The starting design was a 68-residue helical minibinder set against BamC, a subunit of the beta-barrel assembly machine, from Aidingimonas.

Target sequence, possibly a single domain of the protein: MKGRFLIPSMLLMLAVTGCTTTPLPEQPRAQVMAVDAGAALQEAALMFADKGYVVRYADADLGRIDAERIGRPAYRVRLEVVEQGDRVLVSFSGRRGSQPIDPVSFDPLLAELQARLGRSP

Starting binder sequence: HDRRLRRRLRRRLRRRMRRSLRFQLRISRRQLEYYLNNSREPDPEPIRAIIATIIRIIIALIMIDAME

Computed backbone of the complex, before any changes:
Amino acid sequence: MKGRFLIPSMLLMLAVTGCTTTPLPEQPRAQVMAVDAGAALQEAALMFADKGYVVRYADADLGRIDAERIGRPAYRVRLEVVEQGDRVLVSFSGRRGSQPIDPVSFDPLLAELQARLGRSP
Amino acid sequence: HDRRLRRRLRRRLRRRMRRSLRFQLRISRRQLEYYLNNSREPDPEPIRAIIATIIRIIIALIMIDAME
Repeated sequence: MKGRFLIPSMLLMLAVTGCTTTPLPEQPRAQVMAVDAGAALQEAALMFADKGYVVRYADADLGRIDAERIGRPAYRVRLEVVEQGDRVLVSFSGRRGSQPIDPVSFDPLLAELQARLGRSP
Repeated sequence: HDRRLRRRLRRRLRRRMRRSLRFQLRISRRQLEYYLNNSREPDPEPIRAIIATIIRIIIALIMIDAME
């Protein structure tokens, strides 16, 4: 090394901090439902409980629930609810371990949530 | 930099965080009640995780009140 005595230190710093890759984006799967947004959030939390998920984060203003099913692999699922007049748009997205979940895999959850909301008094 | 603007933003963020944490607490408490009343299989892992989440939310609410 000619004229640079601190290169090894700087290279080590860059190697440690510079190897972060952007994860692939989660793709949502969504359906419109004629229900109250608060009811959708609350029923989704109960549905998640039935499937072994734990709600890690919930926000009524954002209309969002983040749920995690501990395991190998862990499932991390996000539910979002957006009010559209007298209806709501319900969307699921998430990751199985480090990989995005295929959006069509959420169809059973959407169907079950819809069934729960039609059955709930 | 306007100190009044920073103070108003801080107060708004604090109110927003408190509201969010109270909602999270309501959801987590309801999920815990559901597990305790409707568990068909004994599975302590989700119950422990829910209790830990509730404790974290309560600590966060206490810390937000202490930031005044």

The binder's first helix supplied most of the interface. At one end, its Arg16, Arg19 and Ser20 met the target's acidic Asp59 and Asp61. In the middle, Phe23 and Ile27 covered a largely nonpolar patch, and Gln31 hydrogen-bonded to the target backbone. Farther along, Tyr34 and Tyr35 lay against a target helix at Ala49 and Asp50. The binder's second helix contributed less, mainly along a target strand around Val54.

All structures and effects described here were computed, with each outcome decided by a model's rating of the predicted interface and not by an experiment.

The first mutant carried glutamate in place of Ile50, on the binder's second helix, and was predicted to weaken binding greatly. Isoleucine had rested against the target's Val54, whereas the mutant could not be placed reliably. A carboxylate is costly to remove from water and probably made a poor partner for valine.

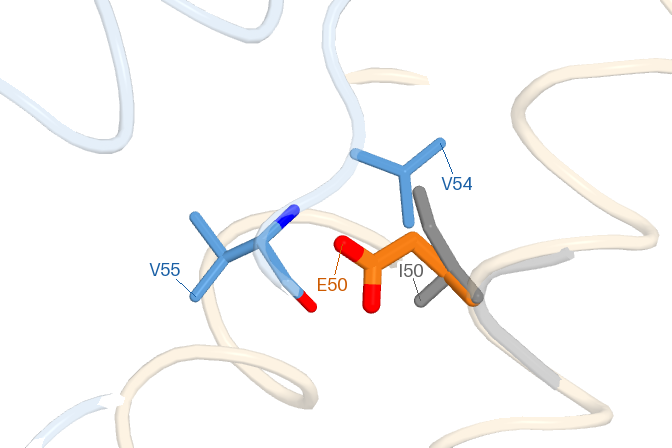
Glutamate in place of Ile50, overlaid on the earlier pose, with the old side chain gray, the new one orange, and target Val54 and Val55 blue. Only one of the repeated predictions is pictured each time, with dashes for its possible hydrogen bonds; the discussion ignores those that don't recur across predictions.

Alanine in place of Ser20, leucine in place of Tyr35, isoleucine in place of Thr53 and leucine in place of Arg56 together underperformed badly in silico. Ser20 had hydrogen-bonded to the target's Asp59, while Tyr35 and Arg56 had bonded to the target backbone, and Thr53 had only grazed the surface. The replacement side chains could form no such bonds, and the binding mode became uncertain, but no single mutation could be blamed.

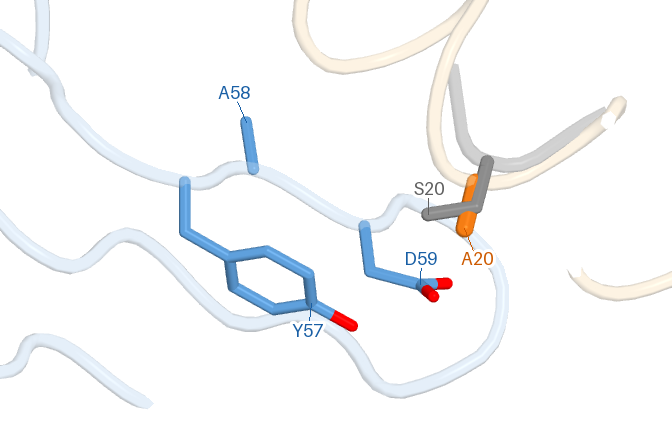
Alanine in place of Ser20, overlaid on the earlier pose beside target Tyr57, Ala58 and Asp59.

With phenylalanine in place of Ile27, the binder was far inferior by the score. Ile27, midway along the first helix, had nestled among the target's Gln42, Ala45, Val55 and Ala58. No dependable pose emerged for the mutant. Both residues are hydrophobic, so the likely problem was fitting a larger, rigid ring between the target's helix and strand.

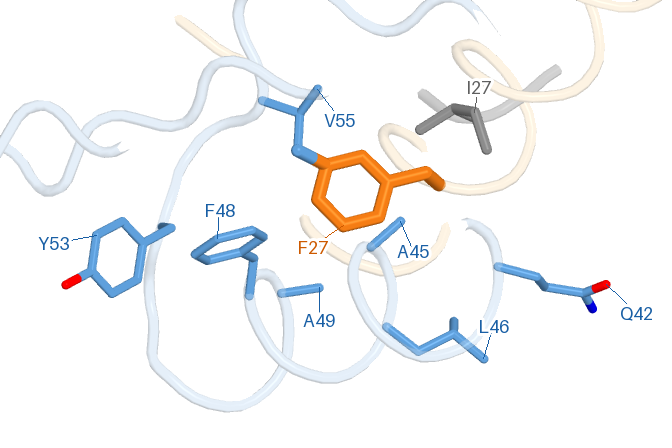
Phenylalanine in place of Ile27, with target residues including Gln42, Ala45 and Val55.

Another mutant combined lysine in place of Arg16, valine in place of Phe23, histidine in place of Arg30 and valine in place of Ile50. Predicted binding weakened sharply. The original residues had, respectively, formed a salt bridge with target Asp59, covered Leu41 and Ala58 through Ala60, leaned on Leu46 and touched Val54. Shortening all of them may have left too little contact, although the model offered no trustworthy arrangement to check.

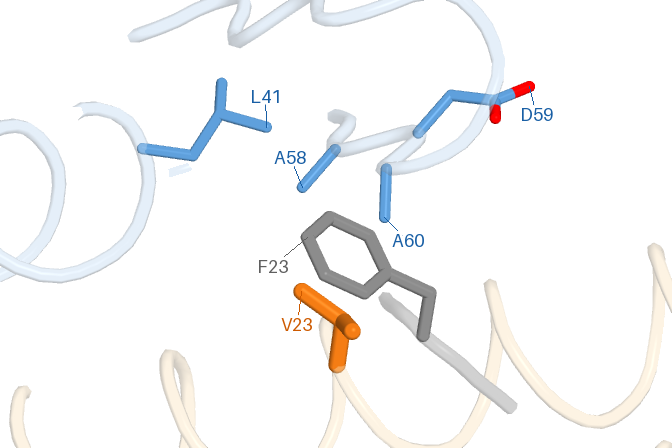
Valine in place of Phe23, facing target Leu41, Ala58, Asp59 and Ala60.

Tryptophan in place of Thr53 also underperformed by a wide margin in silico. This second-helix threonine had only brushed the target's Val55 and Arg56, and with tryptophan the binder had no well-defined placement. A lightly touching position does not necessarily border a cavity, and there may have been no room for an indole ring.

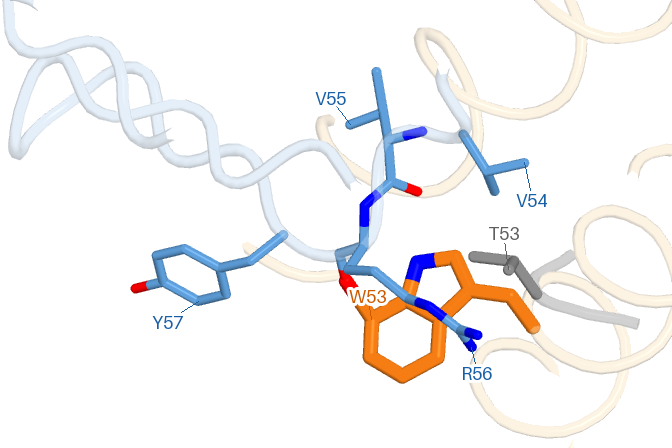
Tryptophan in place of Thr53, alongside the target strand from Val54 to Tyr57.

Leucine in place of Tyr35, now on its own, was predicted to strengthen binding. Tyrosine had both touched the target's Ala49 and hydrogen-bonded to its backbone, while leucine kept just the nonpolar contact. The binder's Tyr34 also lost touch with that alanine, and its Arg56 lost a bond to the target backbone. These losses do not explain the gain, though leucine may have fitted the small alanine surface more comfortably. This mutant became the running best, showing that an unfavorable combination can conceal a useful mutation.

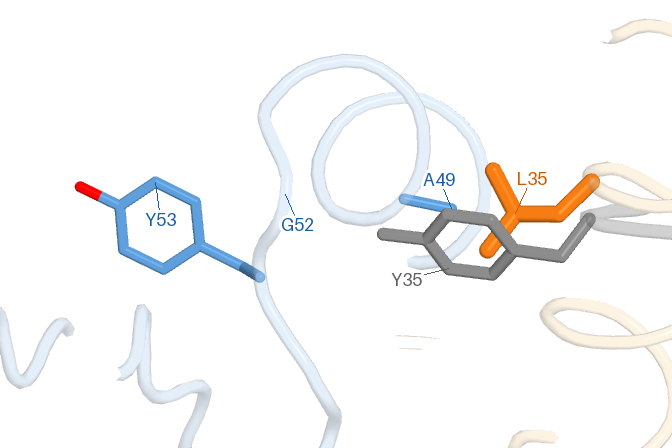
Leucine in place of Tyr35, near target Ala49, Gly52 and Tyr53.

On that background, leucine in place of Gln31 was much inferior by the score. From the first helix, glutamine had hydrogen-bonded to the backbone of target Ala45, Tyr53 and Val55. Leucine is similar in size but has no polar group, and the mutant found no convincing pose. It plausibly left those backbone groups without partners.

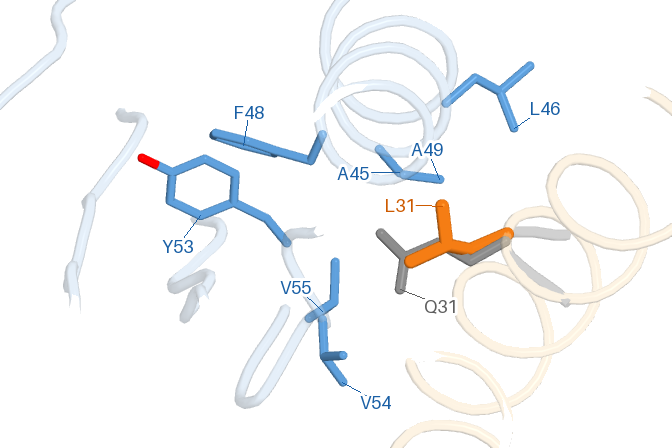
Leucine in place of Gln31, overlaid on the earlier pose near target Ala45, Tyr53 and Val55.

A mutant with lysine in place of Arg16, asparagine in place of Leu35, leucine in place of Ile50 and histidine in place of Arg56 greatly underperformed the running best in silico. In the running best, Arg16 had paired with both target Asp59 and Asp61, Leu35 and Ile50 had met target Ala49 and Val54, and binder Arg56 had made only glancing contact. With charged and nonpolar contacts altered together and the new pose unresolved, the causes could not be separated.

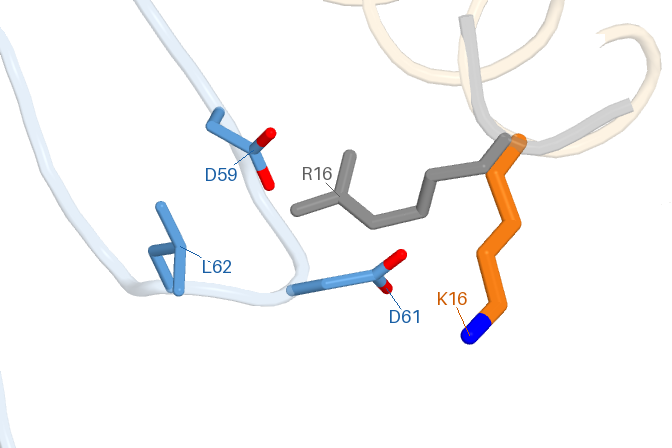
Lysine in place of Arg16, overlaid on the earlier pose by target Asp59, Asp61 and Leu62.

Isoleucine in place of Gln31 was predicted to weaken binding severely. Like leucine, it could not reproduce the amide's hydrogen bonds to the target backbone, and no reliable complex resulted. The similar fate of two differently shaped hydrophobic residues suggested that the missing amide mattered more than the branching.

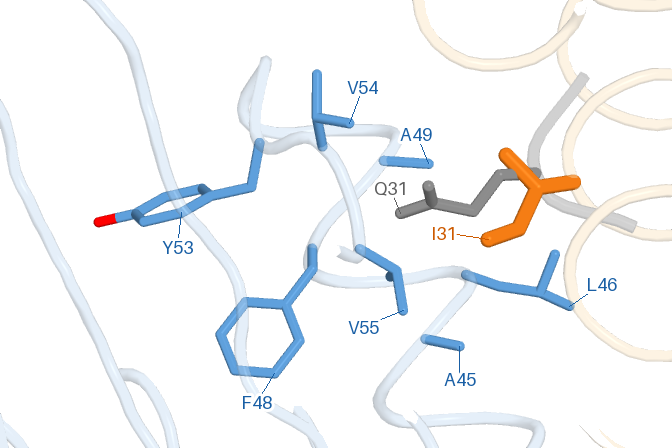
Isoleucine in place of Gln31, with target residues including Ala45, Ala49, Tyr53 and Val55.

Lysine in place of Arg16, as a lone mutation, proved far inferior by the score. Arginine had bridged the target's Asp59 and Asp61, but lysine held no consistent contact. Positive charge alone was apparently not enough. Arginine's longer reach and broad guanidinium group probably let it engage both carboxylates in a way lysine could not.

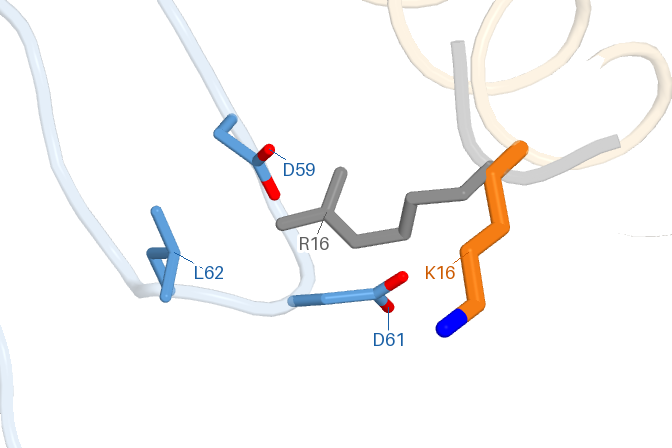
Lysine in place of Arg16, opposite target Asp59, Asp61 and Leu62.

With aspartate in place of Gln31, predicted binding weakened steeply. Glutamine's backbone bonds gave way to an uncertain pose. Aspartate is polar, but it is shorter, charged and unable to donate hydrogen bonds from its side chain. Taken with leucine and isoleucine, this pointed to a need for a neutral amide at glutamine's length.

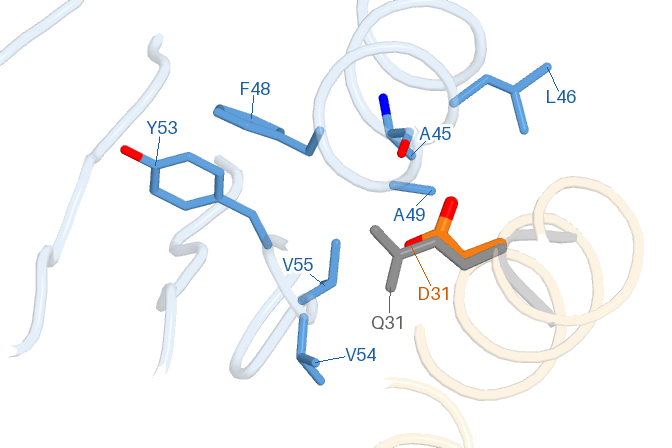
Aspartate in place of Gln31, overlaid on the earlier pose near target Ala45, Tyr53 and Val55.

Lysine in place of Arg19, leucine in place of Phe23, lysine in place of Gln24 and valine in place of Arg56 were introduced together, and the mutant underperformed heavily in silico. Arg19 had paired with target Asp61, Phe23 had covered the patch around target Leu41, and Gln24 had bonded to the backbone of target Arg56, which the binder's own Arg56 scarcely reached. A poorer salt bridge or the lost aromatic surface could have contributed, but the mutant had no clear pose and neither was isolated.

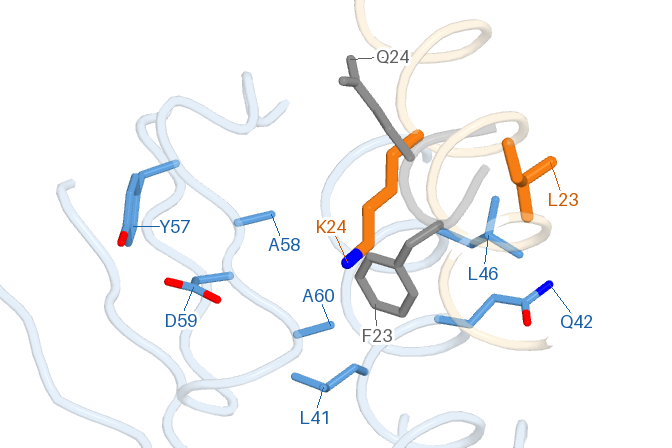
Lysine in place of Gln24 and leucine in place of Phe23, near target Leu41 and Tyr57 through Ala60.

Phenylalanine in place of Arg16 left the binder far inferior by the score. The salt bridges to target Asp59 and Asp61 disappeared, and the ring merely skimmed Asp61. Elsewhere, the binder's Gln24 gained a hydrogen bond to the backbone of target Ala58, which evidently did not compensate. As with lysine, the likeliest cause was the loss of arginine's hold on the acidic pair.

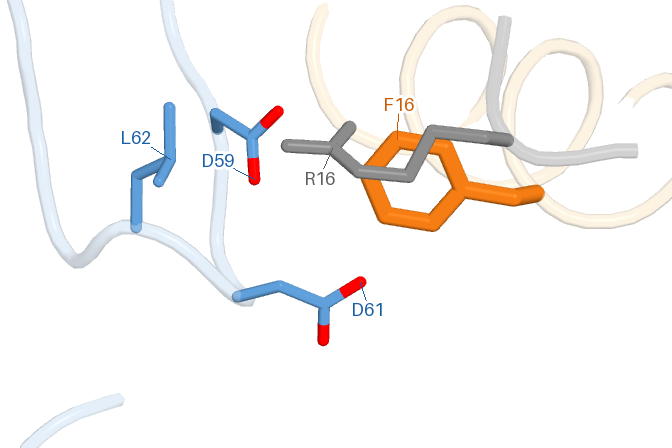
Phenylalanine in place of Arg16, beside target Asp59, Asp61 and Leu62.

Arginine in place of Gln24 was predicted to weaken binding greatly. Besides its backbone bond, this first-helix glutamine had lain against the target's Tyr57 and Ala58. The mutant could not be positioned with confidence. A long cation may have been unwelcome on that stretch of strand, close to the target's Arg56.

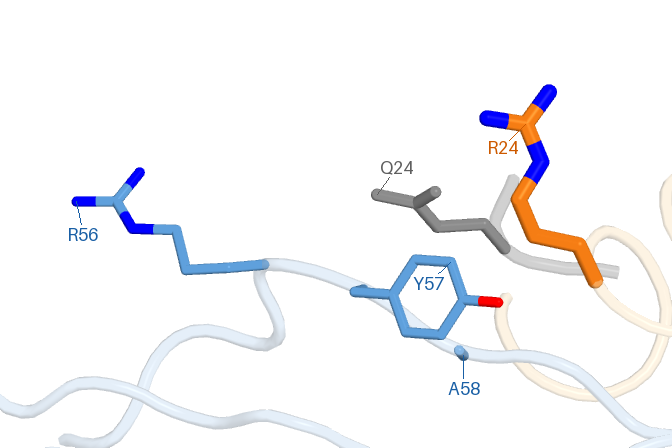
Arginine in place of Gln24, overlaid on the earlier pose next to target Arg56, Tyr57 and Ala58.

The mutant with phenylalanine in place of Gln24 outperformed the running best in silico. Glutamine's hydrogen bond to the backbone of target Arg56 was gone, but the ring spread along the target strand from Val55 to Ala58. A flat, uncharged side chain can bury a broad surface without bringing in the charge that arginine carried, and this probably outweighed the lost bond. Phe24 joined Leu35 in the new running best.

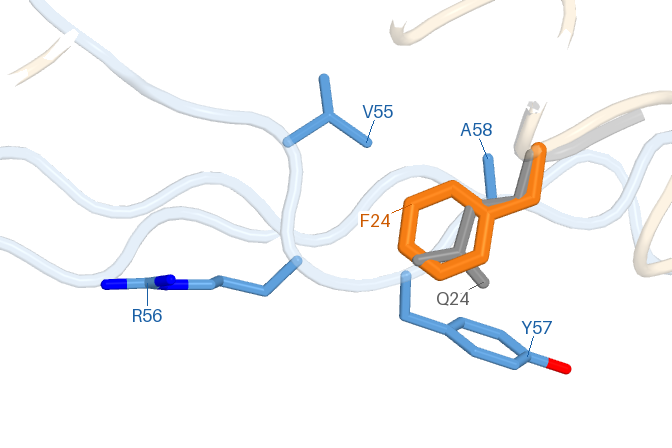
Phenylalanine in place of Gln24, along target Val55, Arg56, Tyr57 and Ala58.

Histidine in place of Arg3, alanine in place of Ser20, histidine in place of Tyr34 and lysine in place of Asn38, all on the first helix, made a mutant that was superior by the score. Position 3 had no lasting contact with the target before or after. Ala20 gave up serine's hydrogen bond to target Asp59 and only grazed that region, while His34 preserved tyrosine's contacts with target Leu46 and Asp50, including the hydrogen bond to the aspartate. Lys38 formed a salt bridge with the same Asp50, where asparagine had made no consistent contact. On the second helix, Glu45 lost touch with target Ile70. The added charge pair was a plausible source of the gain, but none of these mutations was tested alone. All four were carried into the running best.

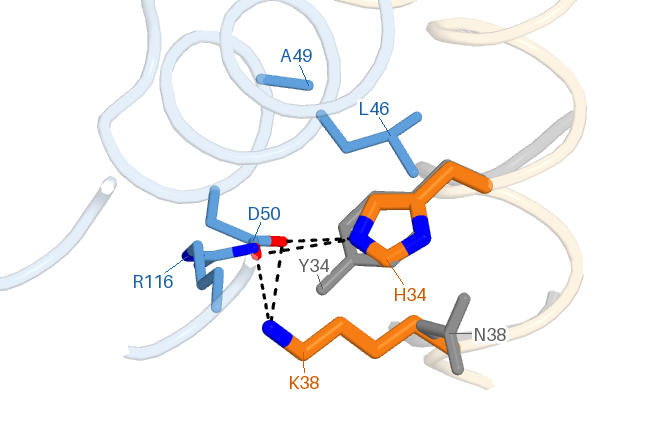
Histidine in place of Tyr34 and lysine in place of Asn38, with target Leu46, Ala49, Asp50 and Arg116.

Proline in place of Phe24, lysine in place of Arg26, tyrosine in place of Leu35 and isoleucine in place of Arg56 were together predicted to weaken binding drastically. Phe24 had covered the target strand, Arg26 had brushed target Gln42, Leu35 had rested on target Ala49, and binder Arg56 had sat near the like-charged target Arg56. No credible pose remained. The mutant removed both of the residues that had helped as single mutations, and proline tends to disrupt a helix because it lacks a backbone amide hydrogen. Any of these effects could have contributed.

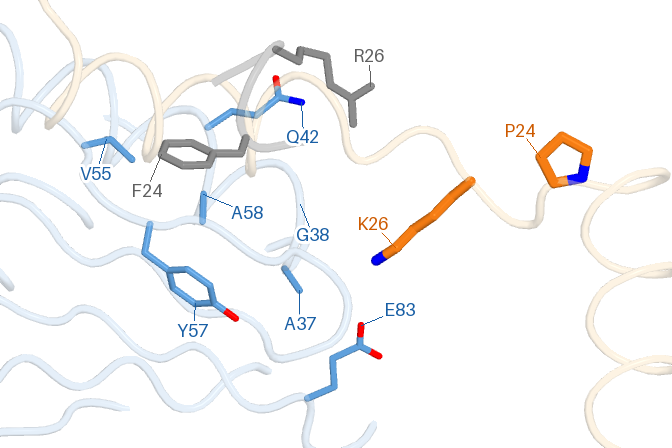
Proline in place of Phe24 and lysine in place of Arg26, overlaid on the earlier pose near target Gln42, Val55, Tyr57 and Ala58.

Asparagine in place of the binder's Arg56 underperformed by a large margin in silico. Arginine had lain close to the target's own Arg56, a seemingly unfavorable pairing, and asparagine exchanged this for a hydrogen bond to the backbone of target Val55. However, the binder's Ala49 and Ile50 lost contact with target Val54, which met binder Ala52 instead. The second helix may have shifted into a poorer fit, so that a local repair cost more than it gained. The running best was left unchanged.

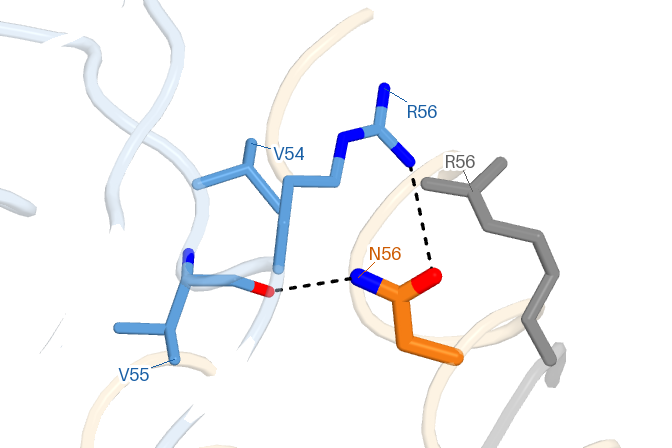
Asparagine in place of binder Arg56, with the earlier binder overlaid on the new pose beside target Val54, Val55 and Arg56.

The best design overall carried His3, Ala20, Phe24, His34, Leu35 and Lys38. It was far superior to the starting design by the score, and its interface was predicted with confidence.

Final binder sequence: HDHRLRRRLRRRLRRRMRRALRFFLRISRRQLEHLLNKSREPDPEPIRAIIATIIRIIIALIMIDAME

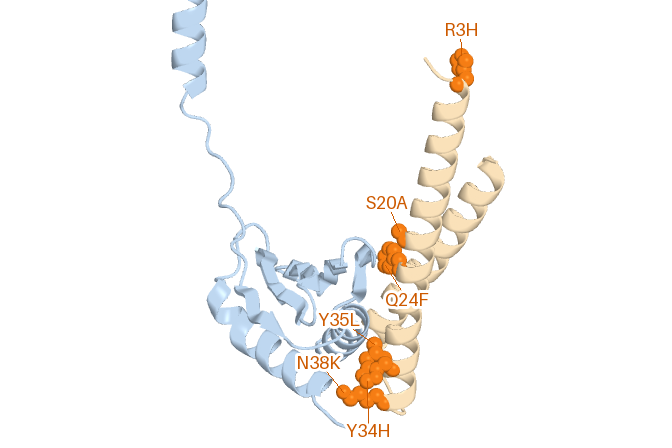
The whole final complex, with the target pale blue, the binder pale orange and the side chains that differ from the start shown as orange spheres.

Against this target, the predictions favored a helix with a mostly nonpolar center and positive charge at both ends of its contact face. At one end, Arg16 and Arg19 engaged target Asp59 and Asp61, and neither lysine nor phenylalanine could stand in at position 16. In the center, the favored side chains were aromatic rings at 23 and 24, over target Leu41 and the strand, and a compact aliphatic residue at 27. Position 31 called for glutamine, whose amide could bond to the target backbone. At the other end, leucine was preferred to tyrosine at 35, against target Ala49, while His34 and Lys38 offered a hydrogen bond and a salt bridge to target Asp50, though their benefit was seen only within a combination. On the second helix, the binder's nonpolar Ala49 and Ile50 covered target Val54.

The predictions disfavored hydrophobic or acidic replacements at binder position 31, a positive charge at 24, bulky rings at 27 or 53, a carboxylate at 50 and asparagine at 56. Proline within the contact helix is also best avoided on general grounds, although it was tried only alongside other mutations.